A phenylalanine near the N-terminus of 50S ribosomal protein L17 from Candidatus Roizmanbacteria marked one end of this site, which ran along a helix to neighboring strands and loops. The binder was a 72-residue, two-helix minibinder. All structures and outcomes were computed, by comparing predicted interfaces, and none was measured.

Target sequence: MRKPKFKFGHDANRSLMKKLVYNFFHYGKITTTNAKVKQLKRLIEKVVEKTKVENEANKNILLRYFHSEKLVKKVYQQVGKVFQKRQGGYVSINKLNERISDGVQMVRMQWVEPIVIDFNDEVKAVKIAKKTETEKVKKIEKK

Starting binder: HHHDEDEDDEREERLARLFREMLEALYNAEDRLFRILRELGIPDDRAIEISQIAFIIMFDLMMEIMRYLRNQ

Here is the predicted structure of the unmutated complex.
């Protein structure tokens, strides 16, 4: 039986996307490349759909991104409720100046409705998210 | 060389550990930059934007470094 190998490109993209989702919910906006925002938008829309119905399956999916039941509860209350009647179109994207170093098109994505999520209980949430990603990568590396 | 699977596994493990360490450093740098910009009086909207742009640039550089190391 073959041991699983660390697929650094796939794991890197997964880690980046989880971070971008977390940051987007934390700050209500995100600035990144056009290529990355296309993937991120699809993912944000899937996550928002999971915030509309509270059940165990959706909670488990949301915990992958937010790592805390307290934060997941806030996401249900402050995102799911706002978008209950909307079907898609949760975010808008604006073009920015190209990145000087390589000319890559930069974009800014934000919510189409006013969303504010209180992340105070998640002090330095980067520390929590970072720890979770490290544990997953470590398990893959072992095999 | 190709006859030692254990050496390949050890190399992959070292690369994965390096990736985690660099990613951790990037997370910390983004957070620190954001705080510094706020302390300098830059409005939150702008400080967030600058920090996010910096992170993406560093992440892209990290990926180039990782690709180089994998091909060695």
């Amino acid at each position: 039986m073959r041991k699983p190998k660390f697929k650094f490109g796939h794991d890197a993209n997964r880690s980046l996307m989880k971070k971008l989702v977390y940051n987007f919910f934390h700050y209500g906006k995100i600035t990144t490349t056009n290529a990355k925002v296309k993937q991120l938008k699809r993912l944000i829309e899937k996550v928002v759909e999971k915030t509309k119905v509270e059940n165990e399956a959706n909670k488990n999916i949301l915990l992958r991104y937010f790592h805390s039941e307290k934060l997941v509860k806030k996401v249900y209350q402050q995102v799911g409720k706002v978008f209950q009647k909307r079907q898609g179109g949760y975010v808008s994207i604006n073009k920015l100046n190209e990145r000087i170093s390589d000319g890559v098109q930069m974009v800014r994505m934000q919510w189409v409705e006013p969303i504010v999520i209180d992340f105070n209980d998640e002090v330095k949430a980067v520390k929590i998210a970072k720890k979770t990603e490290t544990e997953k990568v470590k398990k893959i590396e072992k095999k | 060389h190709h006859h030692d699977e254990d050496e390949d596994d050890e190399r992959e493990e070292r690369l994965a550990r390096l990736f985690r360490e660099m990613l951790e450093a990037l997370y910390n740098a983004e957070d620190r930059l954001f705080r510094i910009l706020r302390e300098l009086g830059i409005p939150d909207d702008r400080a967030i934007e600058i920090s996010q742009i910096a992170f993406i640039i560093m992440f892209d550089l990290m990926m180039e470094i990782m690709r180089y190391l994998r091909n060695q």

That phenylalanine, target F8, initially lay against binder F19, M63, M66 and R70. Binder helix 2 made most of the contacts, including salt bridges from D45 to target K29 and from D60 to target K36. Swaps below always refer to the binder, and each variant was built on the running best.

I48D/Q52S/M66T, all in helix 2, was predicted to diminish binding sharply. I48 had rested on target Y27, M66 on target F8, and Q52 on target I30 while hydrogen-bonding to the backbone of T31. Smaller polar residues may have weakened all these contacts, but the variant could not be placed reliably.

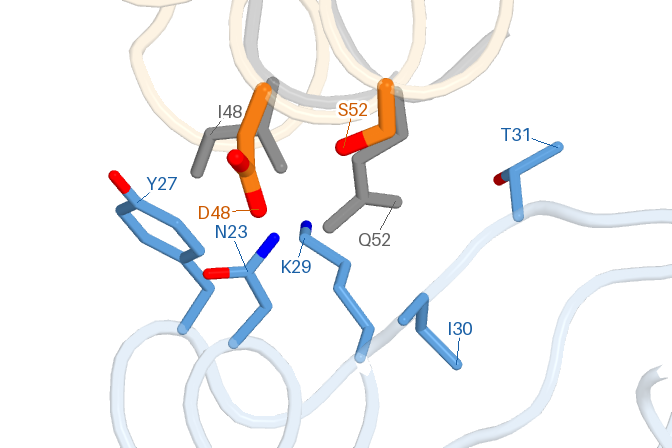
Q52S and I48D laid onto the earlier pose near target Y27, I30 and T31, with old side chains gray, new ones orange and target residues blue. Only one of the repeated predictions is pictured each time, with dashes for its possible hydrogen bonds; the text goes by what most predictions agree on, which may be fewer bonds.

I57R, in helix 2, brought a large predicted boost in binding. Isoleucine had lain against target R99, whereas arginine reached target V104, and binder F55, I56 and F59 gained contacts with target L16, T33 and K36, respectively. A long, positive side chain plausibly suited the nearby acidic target D102, with which it paired in later models. This became the running best.

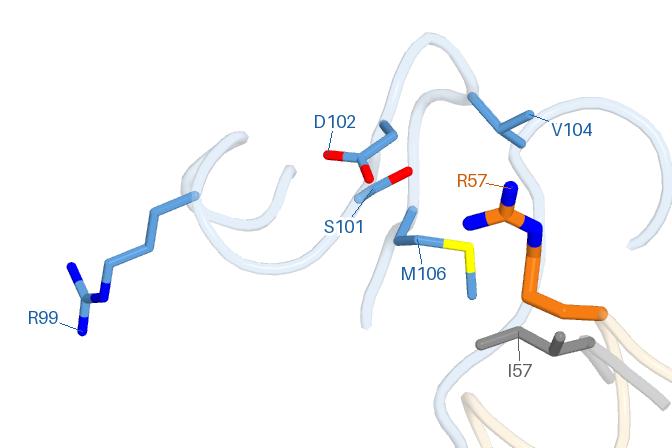
I57R beside target R99, D102 and V104.

With D8Q/F55E/R57F, predicted binding fell steeply. Position 8 had no steady contact either way. E55 formed a salt bridge with target K19 but gave up phenylalanine's packing on L16, while F57 left target V104 for R99, S101 and D102. Lost nonpolar cover and the missing positive charge could each have contributed.

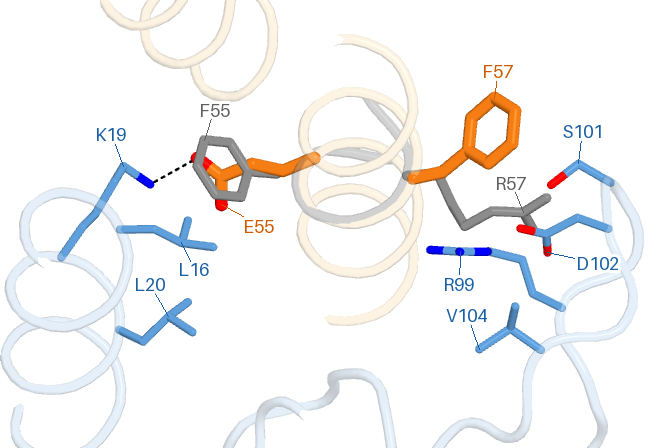
R57F and F55E with target L16, K19, R99 and D102.

F19L/R57I was predicted to diminish binding. In helix 1, leucine kept phenylalanine's contacts with target F8 and A12. Restoring isoleucine at 57 traded target V104 for R99 again, so undoing the earlier gain was the likelier cause, despite a new salt bridge from binder D60 to target R99.

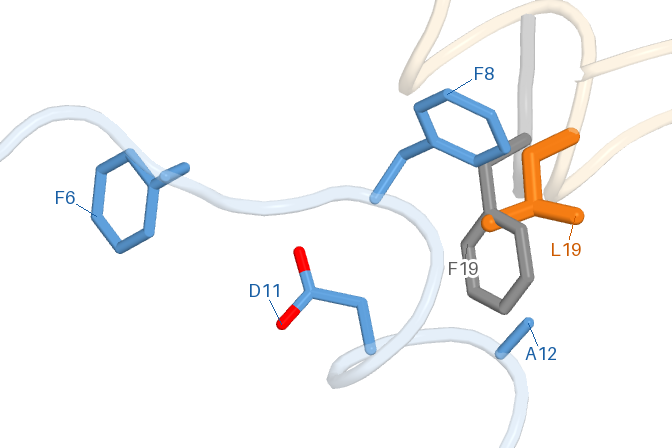
F19L next to target F8 and A12.

D9E/F59Q/M63W greatly diminished predicted binding. D9 had paired with target K3, F59 had covered target A12, L16 and K36, and M63 had touched A12. No dependable pose emerged, leaving it open whether a polar residue at 59, added bulk at 63 or the longer acid at 9 was responsible.

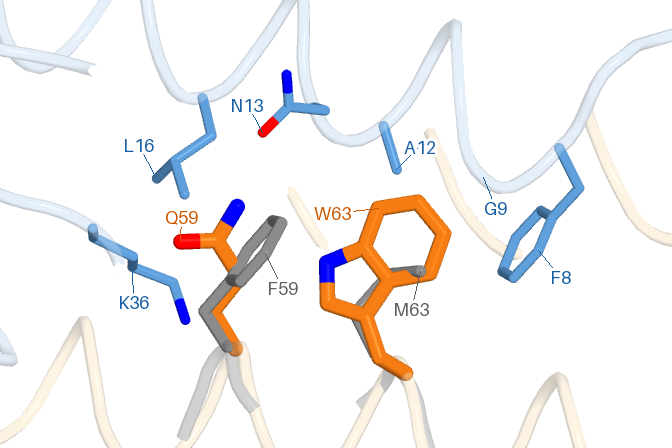
M63W and F59Q laid onto the earlier pose near target A12, L16 and K36.

D45W/M66V also led to a large drop in predicted binding. Tryptophan lay against target K29 but could not replace aspartate's salt bridge to it. Valine still touched target F8, though its branched side chain generally suits helices less well than methionine. Either swap could have been costly.

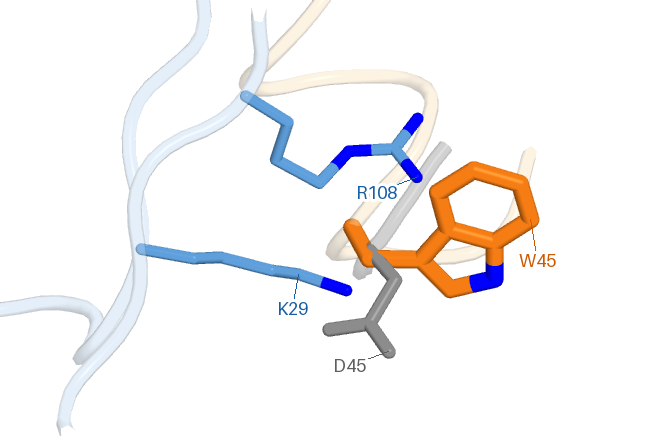
D45W near target K29 and R108.

F19L/R70Q was predicted to boost binding. L19 again preserved the contacts with target F8 and A12. At the end of helix 2, R70 had no steady partner in the running best, whereas glutamine hydrogen-bonded to the backbone of target K5 and K7 and packed against F6 and F8. Binder E12 also gained a salt bridge to target K7. A neutral amide may have suited this lysine-rich stretch better than another positive charge, although Q70 was never tested alone. Both swaps were carried forward.

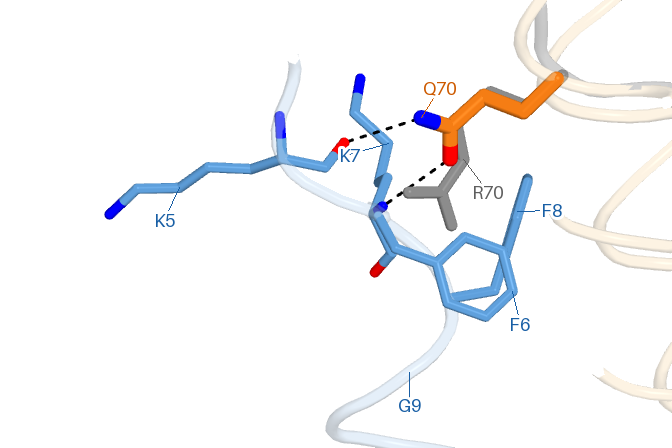
R70Q alongside target K5, F6, K7 and F8.

Y27F/I56L diminished predicted binding. In helix 1, binder residue 27 lost its hydrogen bond to target S15 but packed on S15 and K19. In helix 2, leucine kept target K36 and gained T32, but lost isoleucine's contacts with L16 and T33. The pose shifted, perhaps because leucine branches differently, though the swaps were not separated.

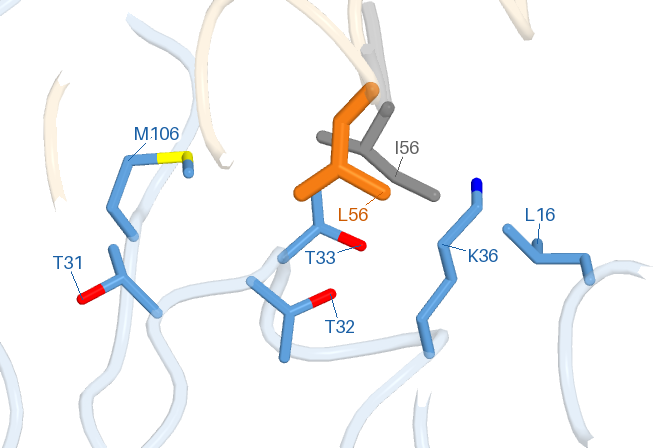
I56L among target L16, T32, T33 and K36.

On its own, E49D was predicted to diminish binding. Glutamate in helix 2 had packed on target T31; aspartate hydrogen-bonded to it and formed a salt bridge with target K29. Meanwhile, binder I56 lost target L16 and T33. The shorter acid may have gained polar contacts at the expense of packing farther along the helix.

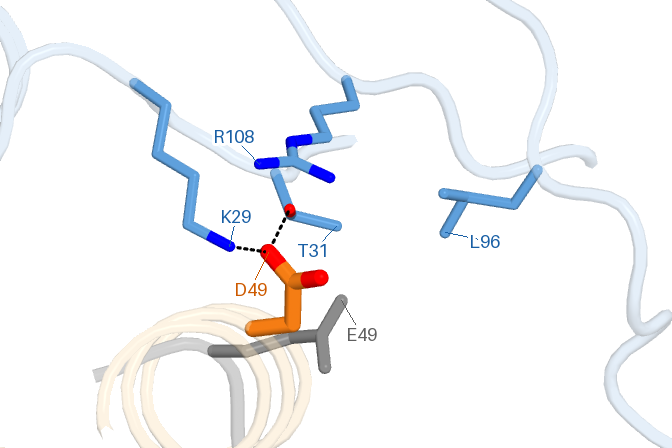
E49D near target K29 and T31.

Predicted binding dropped heavily with I53F/F55Y. F53 retained target M106 but lost isoleucine's contact with T31, while Y55 touched target L16 and K19 as phenylalanine had. Between the binder's swapped sites and R57, I56 again lost target L16 and T33. The larger side chains may have fitted poorly, but neither could be singled out.

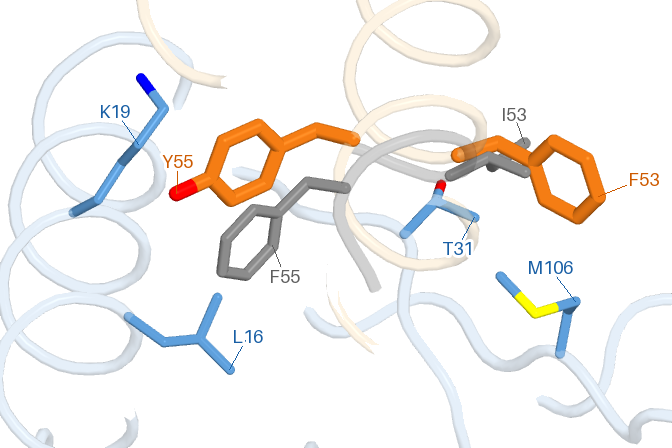
I53F and F55Y with target L16, K19, T31 and M106.

L15M/L19I/R57E was predicted to diminish binding. M15 kept leucine's contact with target F8, while I19 kept F8 but lost A12. R57 had paired with target D102 and packed on V104; glutamate instead lay against R99 and hydrogen-bonded to S101. The pose shifted, and the charge reversal near target D102 was one plausible cause.

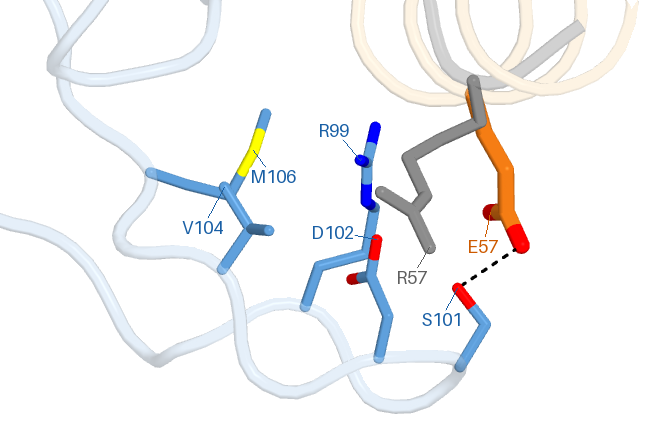
R57E beside target R99, S101, D102 and V104.

E49M/F59L strongly diminished predicted binding. It replaced the glutamate on target T31 and the aromatic ring spanning target A12, L16 and K36. Leucine may have been too small for that surface, but without a trustworthy pose the contacts offered no explanation.

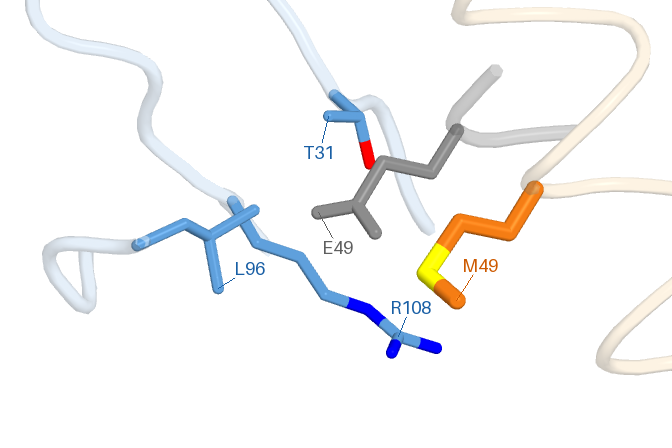
E49M near target T31, L96 and R108.

The single swap Q52D caused a large loss of predicted binding. Aspartate hydrogen-bonded to target N23, giving up both the packing on target I30 and the bond to the T31 backbone. It was probably too short to reach the strand, and it lacked glutamine's side-chain hydrogen-bond donor.

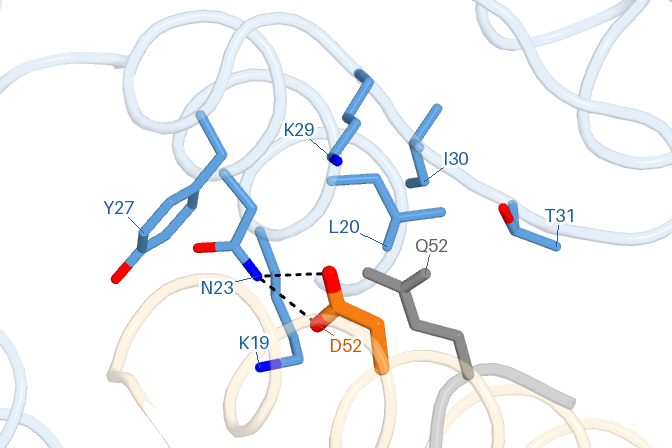
Q52D with target N23, I30 and T31.

Q52H, too, was predicted to diminish binding greatly. Histidine kept target I30 and added L20, yet the backbone bond to target T31 disappeared. As with aspartate, binder R57 also lost target V104. Together, these variants suggested that glutamine's reach and bonding geometry mattered more than extra packing.

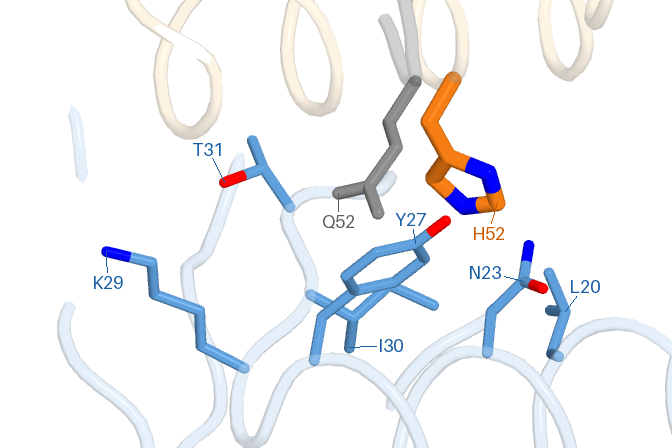
Q52H with target L20, I30 and T31.

E24R/Y27F/F55M boosted predicted binding. Position 24 in helix 1 had no steady contact before or after. Binder F27 exchanged its hydrogen bond to target S15 for packing across S15, L16 and K19, while M55 kept target K19 and released L16. Binder D31 gained a salt bridge to target K19, and binder F34 met target Y27. Since Y27F had fared differently alongside I56L, its value probably depended on its neighbors; here, flexible methionine may have made room for the ring. All three swaps entered the running best.

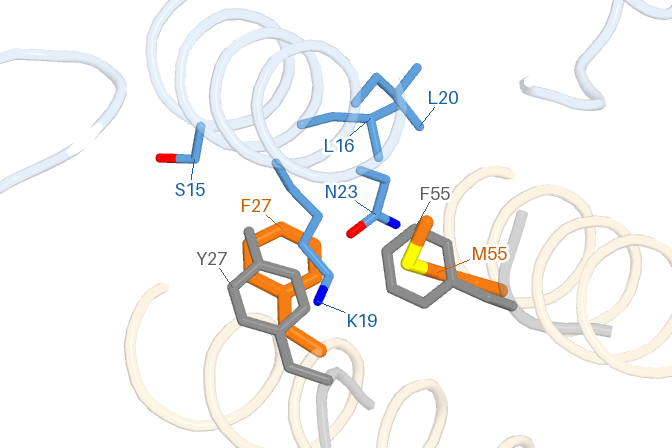
Y27F and F55M against target S15, L16 and K19.

D4G left predicted binding essentially unchanged. Neither residue made steady contact from this position near the start of helix 1, consistent with a minor role at the interface. The swap was not kept.

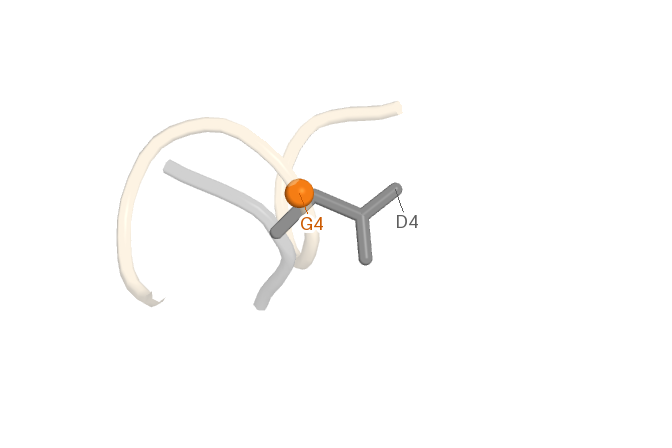
D4G, with no target residue close enough to be drawn.

The best design overall carried F19L/E24R/Y27F/F55M/I57R/R70Q. Its interface was confidently modelled, and it was predicted to bind far better than the starting binder.

Final binder: HHHDEDEDDEREERLARLLREMLRALFNAEDRLFRILRELGIPDDRAIEISQIAMIRMFDLMMEIMRYLQNQ

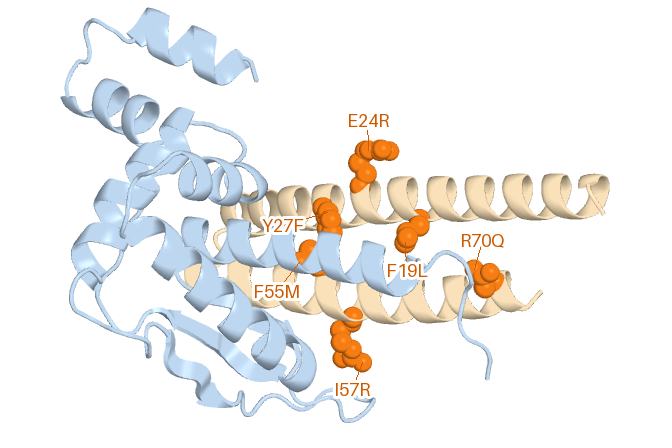
The whole final complex, with the target pale blue, the binder pale orange and side chains that differ from the start as orange spheres.

For this target, the predictions favored glutamine at binder position 52, bonded to the backbone of target T31, and arginine at 57, near target D102. These had the clearest support, from single swaps, along with glutamate over aspartate at 49.

Evidence elsewhere came from combined swaps or the final contacts. It favored nonpolar cover along the target helix: binder L19, M63 and M66 around target F8 and A12, and binder F27, I56 and F59 around target L16, with M55 against target K19. Binder I48 and I53 covered target Y27 and M106, respectively, and neutral Q70 suited the end by target F8. Acids met the target's lysines, with binder E30 and D31 at K19, D45 at K29 and D60 at K36.

The predictions argued against replacing binder Q52 or R57 and against shortening E49. More tentatively, they disfavored removing the ring at 59 or the charge at 45, adding bulk at 53 or 63, and gaining polar contacts at the cost of packing on target L16.